# Mutations in a nanobody designed against a Gleimia carbamoyl-phosphate synthase small chain

The starting design is a 120-residue nanobody (VHH) modelled with all three CDRs and part of its framework against the target, the carbamoyl-phosphate synthase small chain (CPSase domain protein) from Gleimia.

Target sequence: MTNTDALLVFSNGTILRGLSWGARGVTTGSVVVDHSISGYEDALRDNANTSKIVLATSPHIGNVGARGDKPYLAAGFIVRDPAQIVSNWTAEGALEPQLEAHKVVGICGIDTRAVVRLLNANPGMKAGIFSGIALPETVRNLDRNTEIPQSIQTELVNRVVESEQN

Starting nanobody: QVQLQESGGGLVQAGGSLRLSCAASGRTSDIRAMAWFRQTPGKEREFVAAIFPGLGTTLYADSVKGRLTISRGNAKNTVSLQMNVLKPDDTAVYYCAARAATETGSKSYWGQGTQVTVSS

The predicted pose of the binder on its target:
Amino acid sequence: MTNTDALLVFSNGTILRGLSWGARGVTTGSVVVDHSISGYEDALRDNANTSKIVLATSPHIGNVGARGDKPYLAAGFIVRDPAQIVSNWTAEGALEPQLEAHKVVGICGIDTRAVVRLLNANPGMKAGIFSGIALPETVRNLDRNTEIPQSIQTELVNRVVESEQN
Amino acid sequence: QVQLQESGGGLVQAGGSLRLSCAASGRTSDIRAMAWFRQTPGKEREFVAAIFPGLGTTLYADSVKGRLTISRGNAKNTVSLQMNVLKPDDTAVYYCAARAATETGSKSYWGQGTQVTVSS
């Protein structure tokens, strides 16, 4: 894995691979599922979602210019379609630069329907996004097709579990 | 910093084939996606195809499905666009693009473009 990679890690031990998107870094917390077709920016700005990870189920993320006058309060953003990267290639004010500016740690290329099923089966489960240089150095040096060593998987899961208060 | 160099453009008869290549240099380990776009005079750039090496996926515009194929090239950090059954409507300047990670986010890079002309 490299600076382009990110991991989505759940407190139950599930780890999903995606691409880094938005800000690089680590964020952990509760996941809030947003089902709206075009309201995901409102979810990112909602006081109720402060420091939470928003998962958007809409296939049309980032196809309009982002509004730049209100801060994003969410700490993370999970989306499925890597086409968001392509659709924003030429657009100024694209969503990804706004995520970067507001320190929203993102991940794309995630099967968000599978994540929704996982969350429904595990109420209260926490998650973490580990993006780019925030990945352990050992993982960043692995070939992209190589399985992450079990000791590293355990370390990442423990970081998510330990981020919980009691 | 990523630099992109396209090659392989030219003149071809309708129904013919052409292979474009794009070589990336610089900080290529940070590249998340490579793509081809095309542009005709007076129009905005149109997405053609993309490849995402980290996920192993490709994407295509509907207008080119089944005729154009993006793939990794023989050389490291190279992508190719195989263009088959070309039509006059495929005439355009073809641009290679890369989306690369930075420490805080991402950045787009563009090549200078290569002309493809399809004669009837």

Numbering is sequential along each chain and follows no antibody scheme. Binder A35, F37, A97, R99, S108 and W110 surround W89, in a target loop. CDR2 and framework F47 cover a hydrophobic patch formed by target L19, P82, A83, I85 and V86, while binder R32 and R99 form salt bridges with target E96.

All structures and outcomes here are computed rather than measured, with each mutation judged by how its predicted interface scores. Each trial modifies the best design so far, called the parent.

## Trial 1: A98T

A98T, in CDR3, scores below the parent. The alanine makes a backbone hydrogen bond to target W89, whereas the variant cannot be placed reliably. Threonine's β-branch may disfavor the local backbone conformation.

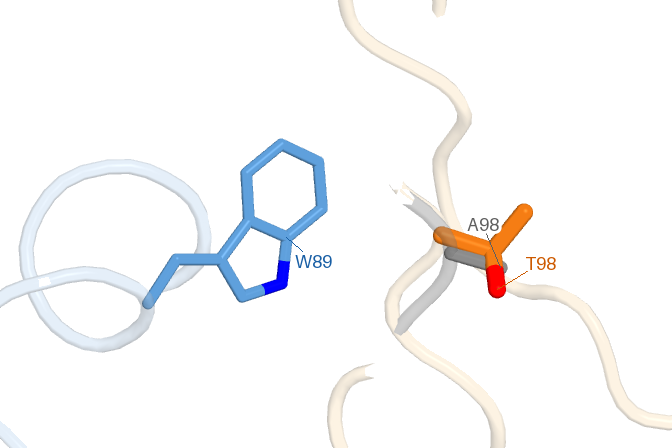
Binder A98T beside target W89, with the old side chain in gray, the new one in orange and target residues in blue. Here and below, any dashes link polar atoms that lie close in one sampled model; the description keeps to bonds found in a majority of the models.

## Trial 2: F52Y

The CDR2 mutation F52Y also scores below the parent. Phenylalanine rests against target P82, I85 and V86; tyrosine instead meets target L19 and hydrogen-bonds to the A83 backbone. Contacts shift elsewhere too, and binder A98 loses its hydrogen bond to target W89. Accommodating a hydroxyl appears to pull the ring away from well-matched nonpolar partners.

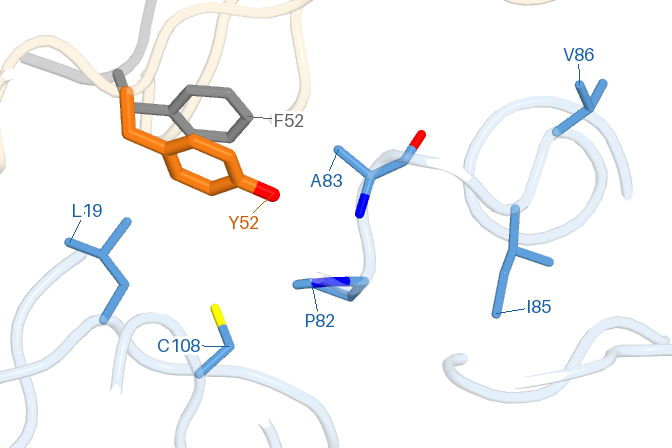
Binder F52Y among target L19, P82, A83, I85 and V86.

## Trial 3: A97V and T104L

Together, A97V and T104L in CDR3 score far below the parent. Binder A97 lies against target W89, while T104 only grazes target G22, A23, R24 and E100. No dependable complex is predicted for the variant. Valine may crowd the tryptophan, or leucine may suit the polar edge poorly; the pair does not separate these possibilities.

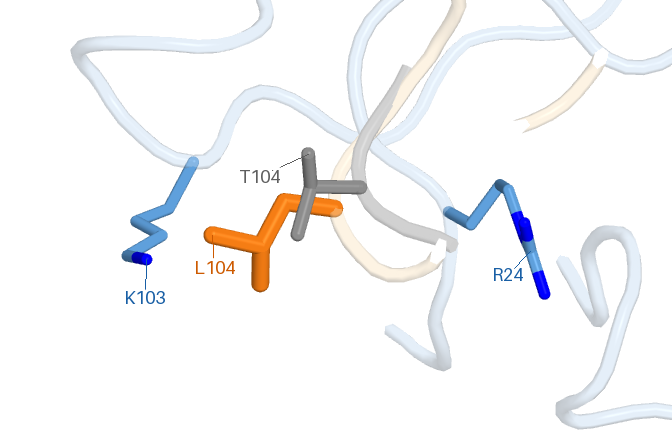
Binder T104L near target R24 and K103.

## Trial 4: G54F and A98P

Combining G54F in CDR2 with A98P in CDR3 gives a design that scores far below the parent. Binder G54 skims target L19 and R144, and the A98 backbone bonds to target W89; the variant's placement is uncertain. Proline removes a backbone NH and phenylalanine replaces a flexible glycine with bulk, so either could distort its loop.

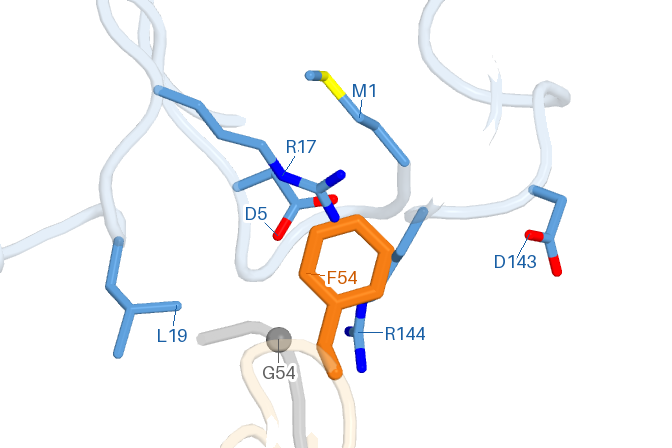
Binder G54F, laid onto the parent's pose, near target D5, L19 and R144.

## Trial 5: R99K and S106F

With R99K and S106F in CDR3, the design scores above the parent. Lysine keeps arginine's contact with target W89 but gives up I85 and the E96 salt bridge. Phenylalanine exchanges serine's hydrogen bonds to target E96 and E100 for packing against S20, retaining the backbone bond to E100. Elsewhere, binder F52 gains target L19, while some contacts lapse, including binder A98's bond to target W89.

Added nonpolar packing may outweigh the lost polar bonds, although neither mutation can be credited alone. Both are carried forward in the new parent.

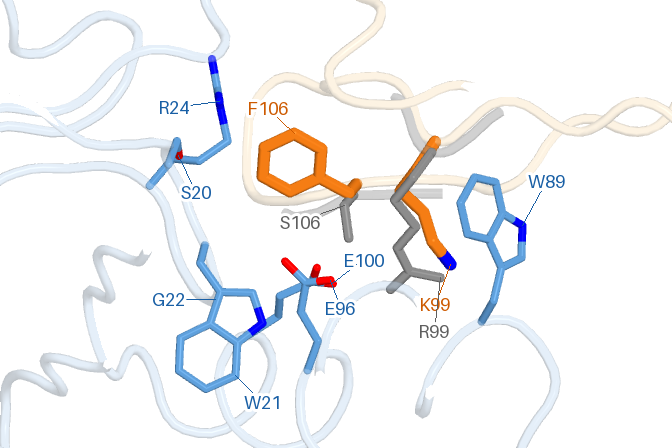
Binder R99K and S106F with target S20, W21, W89, E96 and E100.

## Trial 6: F106H

F106H, in CDR3, scores far below the new parent. Phenylalanine lies against target S20, but the histidine variant finds no convincing orientation. A smaller, more polar ring seems a poor substitute on this surface.

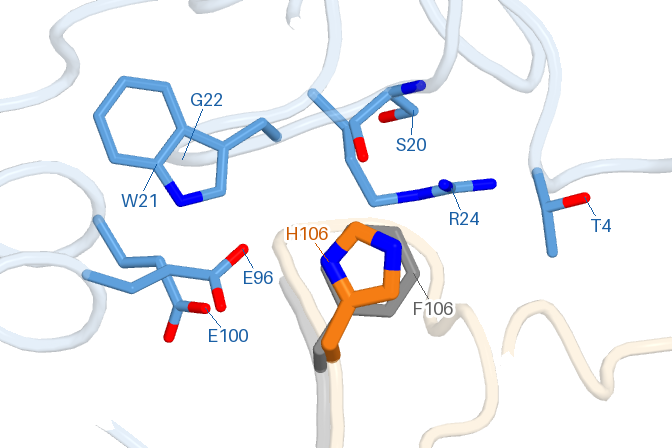
Binder F106H, superposed on the parent's pose, near target S20, W21, E96 and E100.

## Trial 7: P53S

Introducing P53S into CDR2 puts the score far below the parent's. The proline has no persistent target contact and the variant is not reliably placed, so contacts do not explain the result. Proline's rigidity may help position neighboring binder F52 and L55.

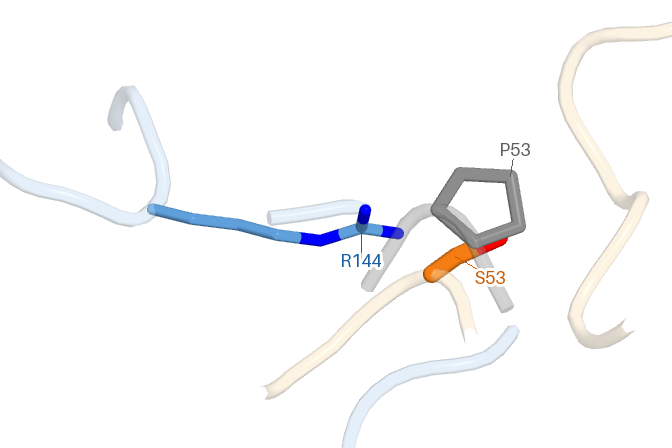
Binder P53S with target R144.

## Trial 8: S29D

S29D, in CDR1, scores about level with the parent and is not retained. Serine brushes target T2 and T4, and aspartate is similarly peripheral to these and to target N3. A negative charge apparently matters little at this rim.

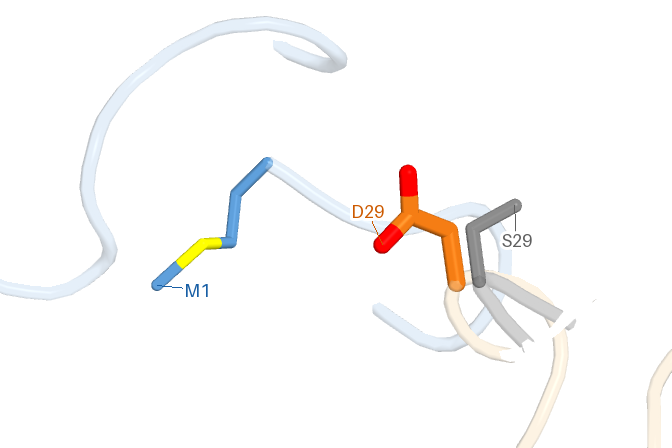
Binder S29D with target M1.

## Trial 9: F106L

The CDR3 variant F106L scores far below the parent. Phenylalanine contacts target S20 and bonds through its backbone to target E100, whereas leucine's contacts cannot be assigned with confidence. Hydrophobicity alone seems insufficient; with histidine also disfavored, this parent may depend on a broad, nonpolar ring.

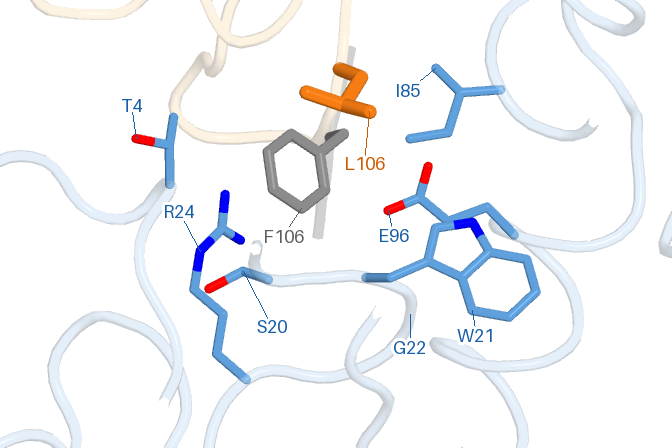
Binder F106L near target S20, W21, R24 and E96.

## Trial 10: L55P

Placing proline in CDR2 through L55P drops the score far below the parent's. Leucine covers target L19, P82 and G109, and the variant has no well-defined binding mode. Proline probably lacks the reach to cover this patch and may also bend the loop.

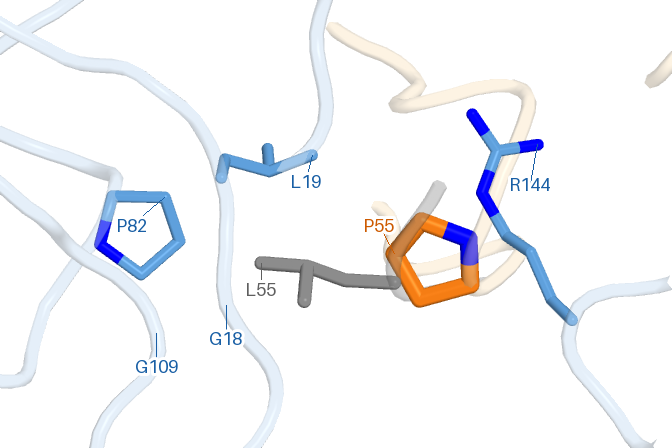
Binder L55P, laid onto the parent's pose, with target G18, L19, P82 and G109.

## Trial 11: K99W and S108Y

The CDR3 pair K99W and S108Y scores far below the parent. Both original residues engage target W89, lysine by packing and serine by a hydrogen bond, but the variant's arrangement is unresolved. Two large aromatics may overfill the space around the tryptophan, though either alone could be responsible.

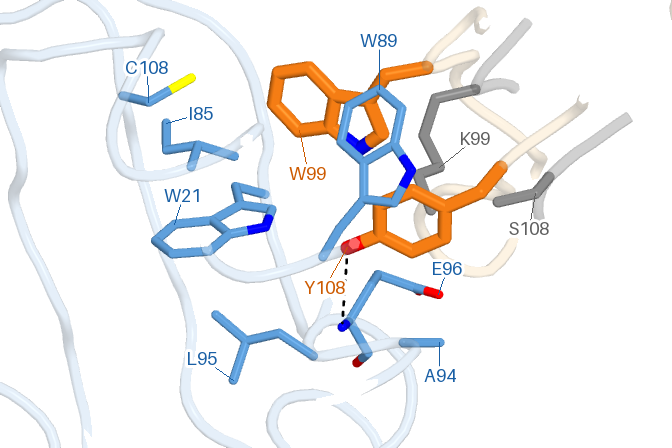
Binder K99W and S108Y with target I85, W89 and E96.

## Trial 12: K99I

K99I, in CDR3, leaves the score essentially unchanged, and the parent keeps lysine. Isoleucine likewise sits against target W89, and binder E103 and G105 gain backbone hydrogen bonds to target R24. This suggests that aliphatic packing matters more than positive charge at position 99.

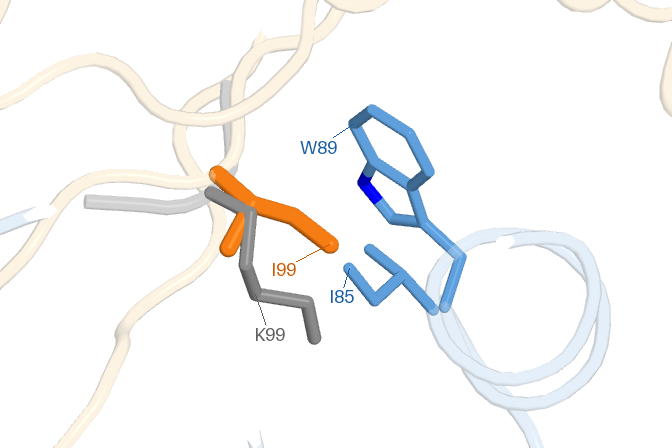
Binder K99I beside target I85 and W89.

## Trial 13: F106L and S108N

Pairing F106L with S108N in CDR3 yields a score far below the parent's. Binder F106 contacts target S20 and binder S108 hydrogen-bonds to target W89, but no trustworthy model shows what replaces these interactions. Because F106L alone causes a large drop, the effect of asparagine remains unknown.

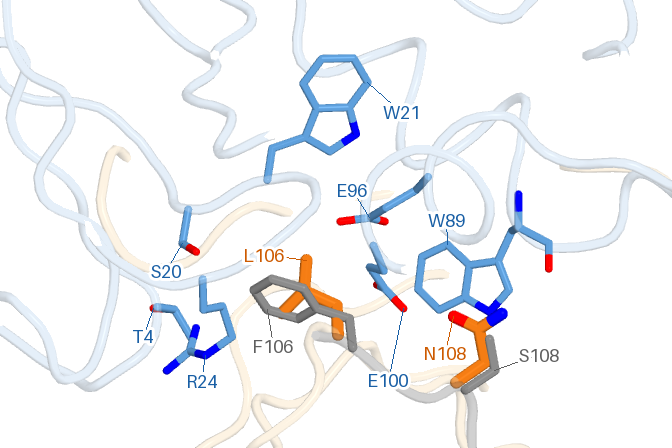
Binder F106L and S108N, overlaid on the parent's pose, with target S20, W89 and E100.

## Trial 14: R32Y and G105L

R32Y in CDR1 and G105L in CDR3 jointly score far below the parent. Arginine lies along target T4, L19 and I85, hydrogen-bonds to the S20 backbone and pairs with E96. Glycine lightly meets target G22, R24 and E100. The variant cannot be positioned with confidence. Losing the salt bridge is a plausible cause, but leucine could also strain CDR3.

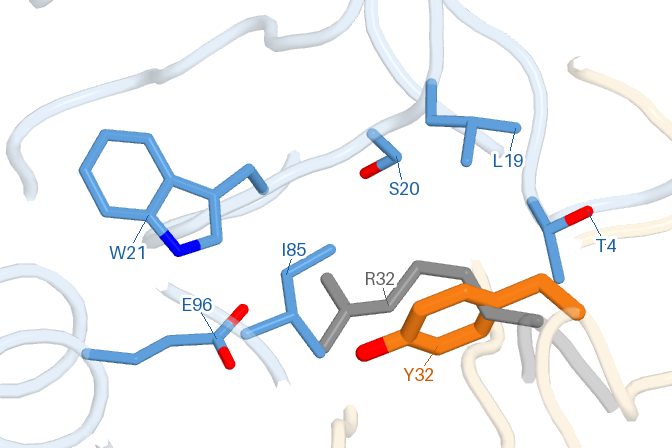
Binder R32Y, laid onto the parent's pose, among target T4, L19, S20, I85 and E96.

## Trial 15: A98M

A98M, in CDR3, scores above the parent and is kept. Methionine, like the alanine in this parent, makes only marginal contact with target W89. The gains lie elsewhere: binder L55 reaches target G18, binder K99 meets target I85, and binder E103 forms a backbone hydrogen bond to target R24.

The benefit is therefore probably indirect. An unbranched side chain may support CDR3 without the backbone restrictions of threonine or proline, although those variants come from an earlier parent and proline is not tested alone.

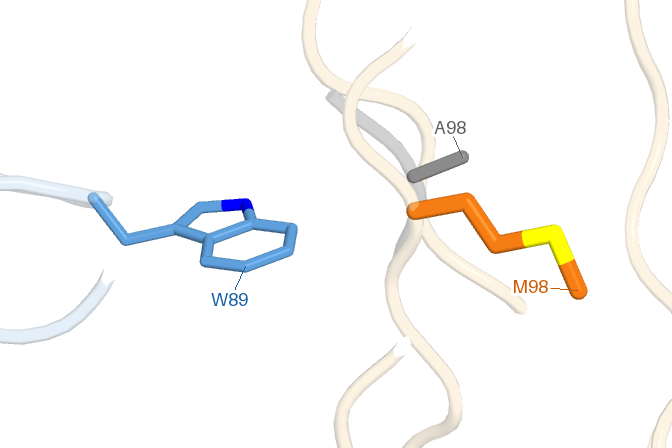
Binder A98M beside target W89.

## The design with A98M, R99K and S106F

The best design overall carries A98M, R99K and S106F. It scores far above the starting nanobody, and its interface is predicted with moderate confidence.

Final sequence: QVQLQESGGGLVQAGGSLRLSCAASGRTSDIRAMAWFRQTPGKEREFVAAIFPGLGTTLYADSVKGRLTISRGNAKNTVSLQMNVLKPDDTAVYYCAMKAATETGFKSYWGQGTQVTVSS

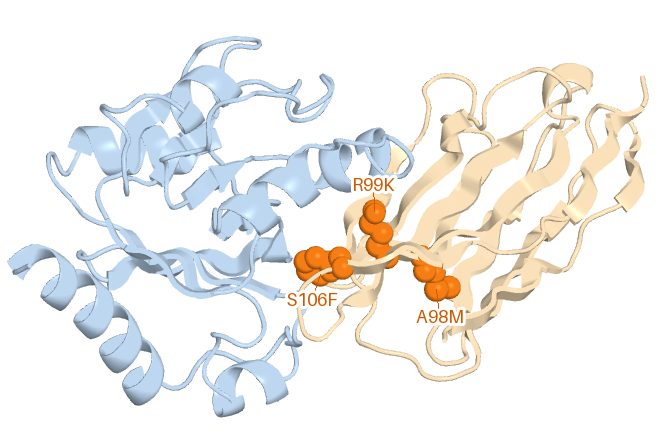
The final complex, with the target in pale blue, the binder in pale orange and the side chains that differ from the start as orange spheres.

## What the predictions favor against this target

The predictions favor enclosing target W89 with small binder residues (A33, A35, A97 and S108), framework aromatics (F37 and W110) and an aliphatic stretch at 99, where lysine and isoleucine serve about equally. Methionine is preferred at neighboring position 98, apparently as loop support.

The target patch around L19, P82, I85 and V86 is best matched by nonpolar binder F52 and L55, with P53 preserved. Binder R32 supplies a long, positive side chain for target E96, binder F106 sets a nonpolar ring against target S20, and CDR3 makes backbone hydrogen bonds with target R24.

In the binder, the predictions disfavor tyrosine at 52, serine at 53, proline at 55, threonine at 98, and histidine or leucine at 106. Adding bulk at 97, 99 or 108, or replacing R32, G54 or G105, also looks risky, although that evidence comes only from paired mutations.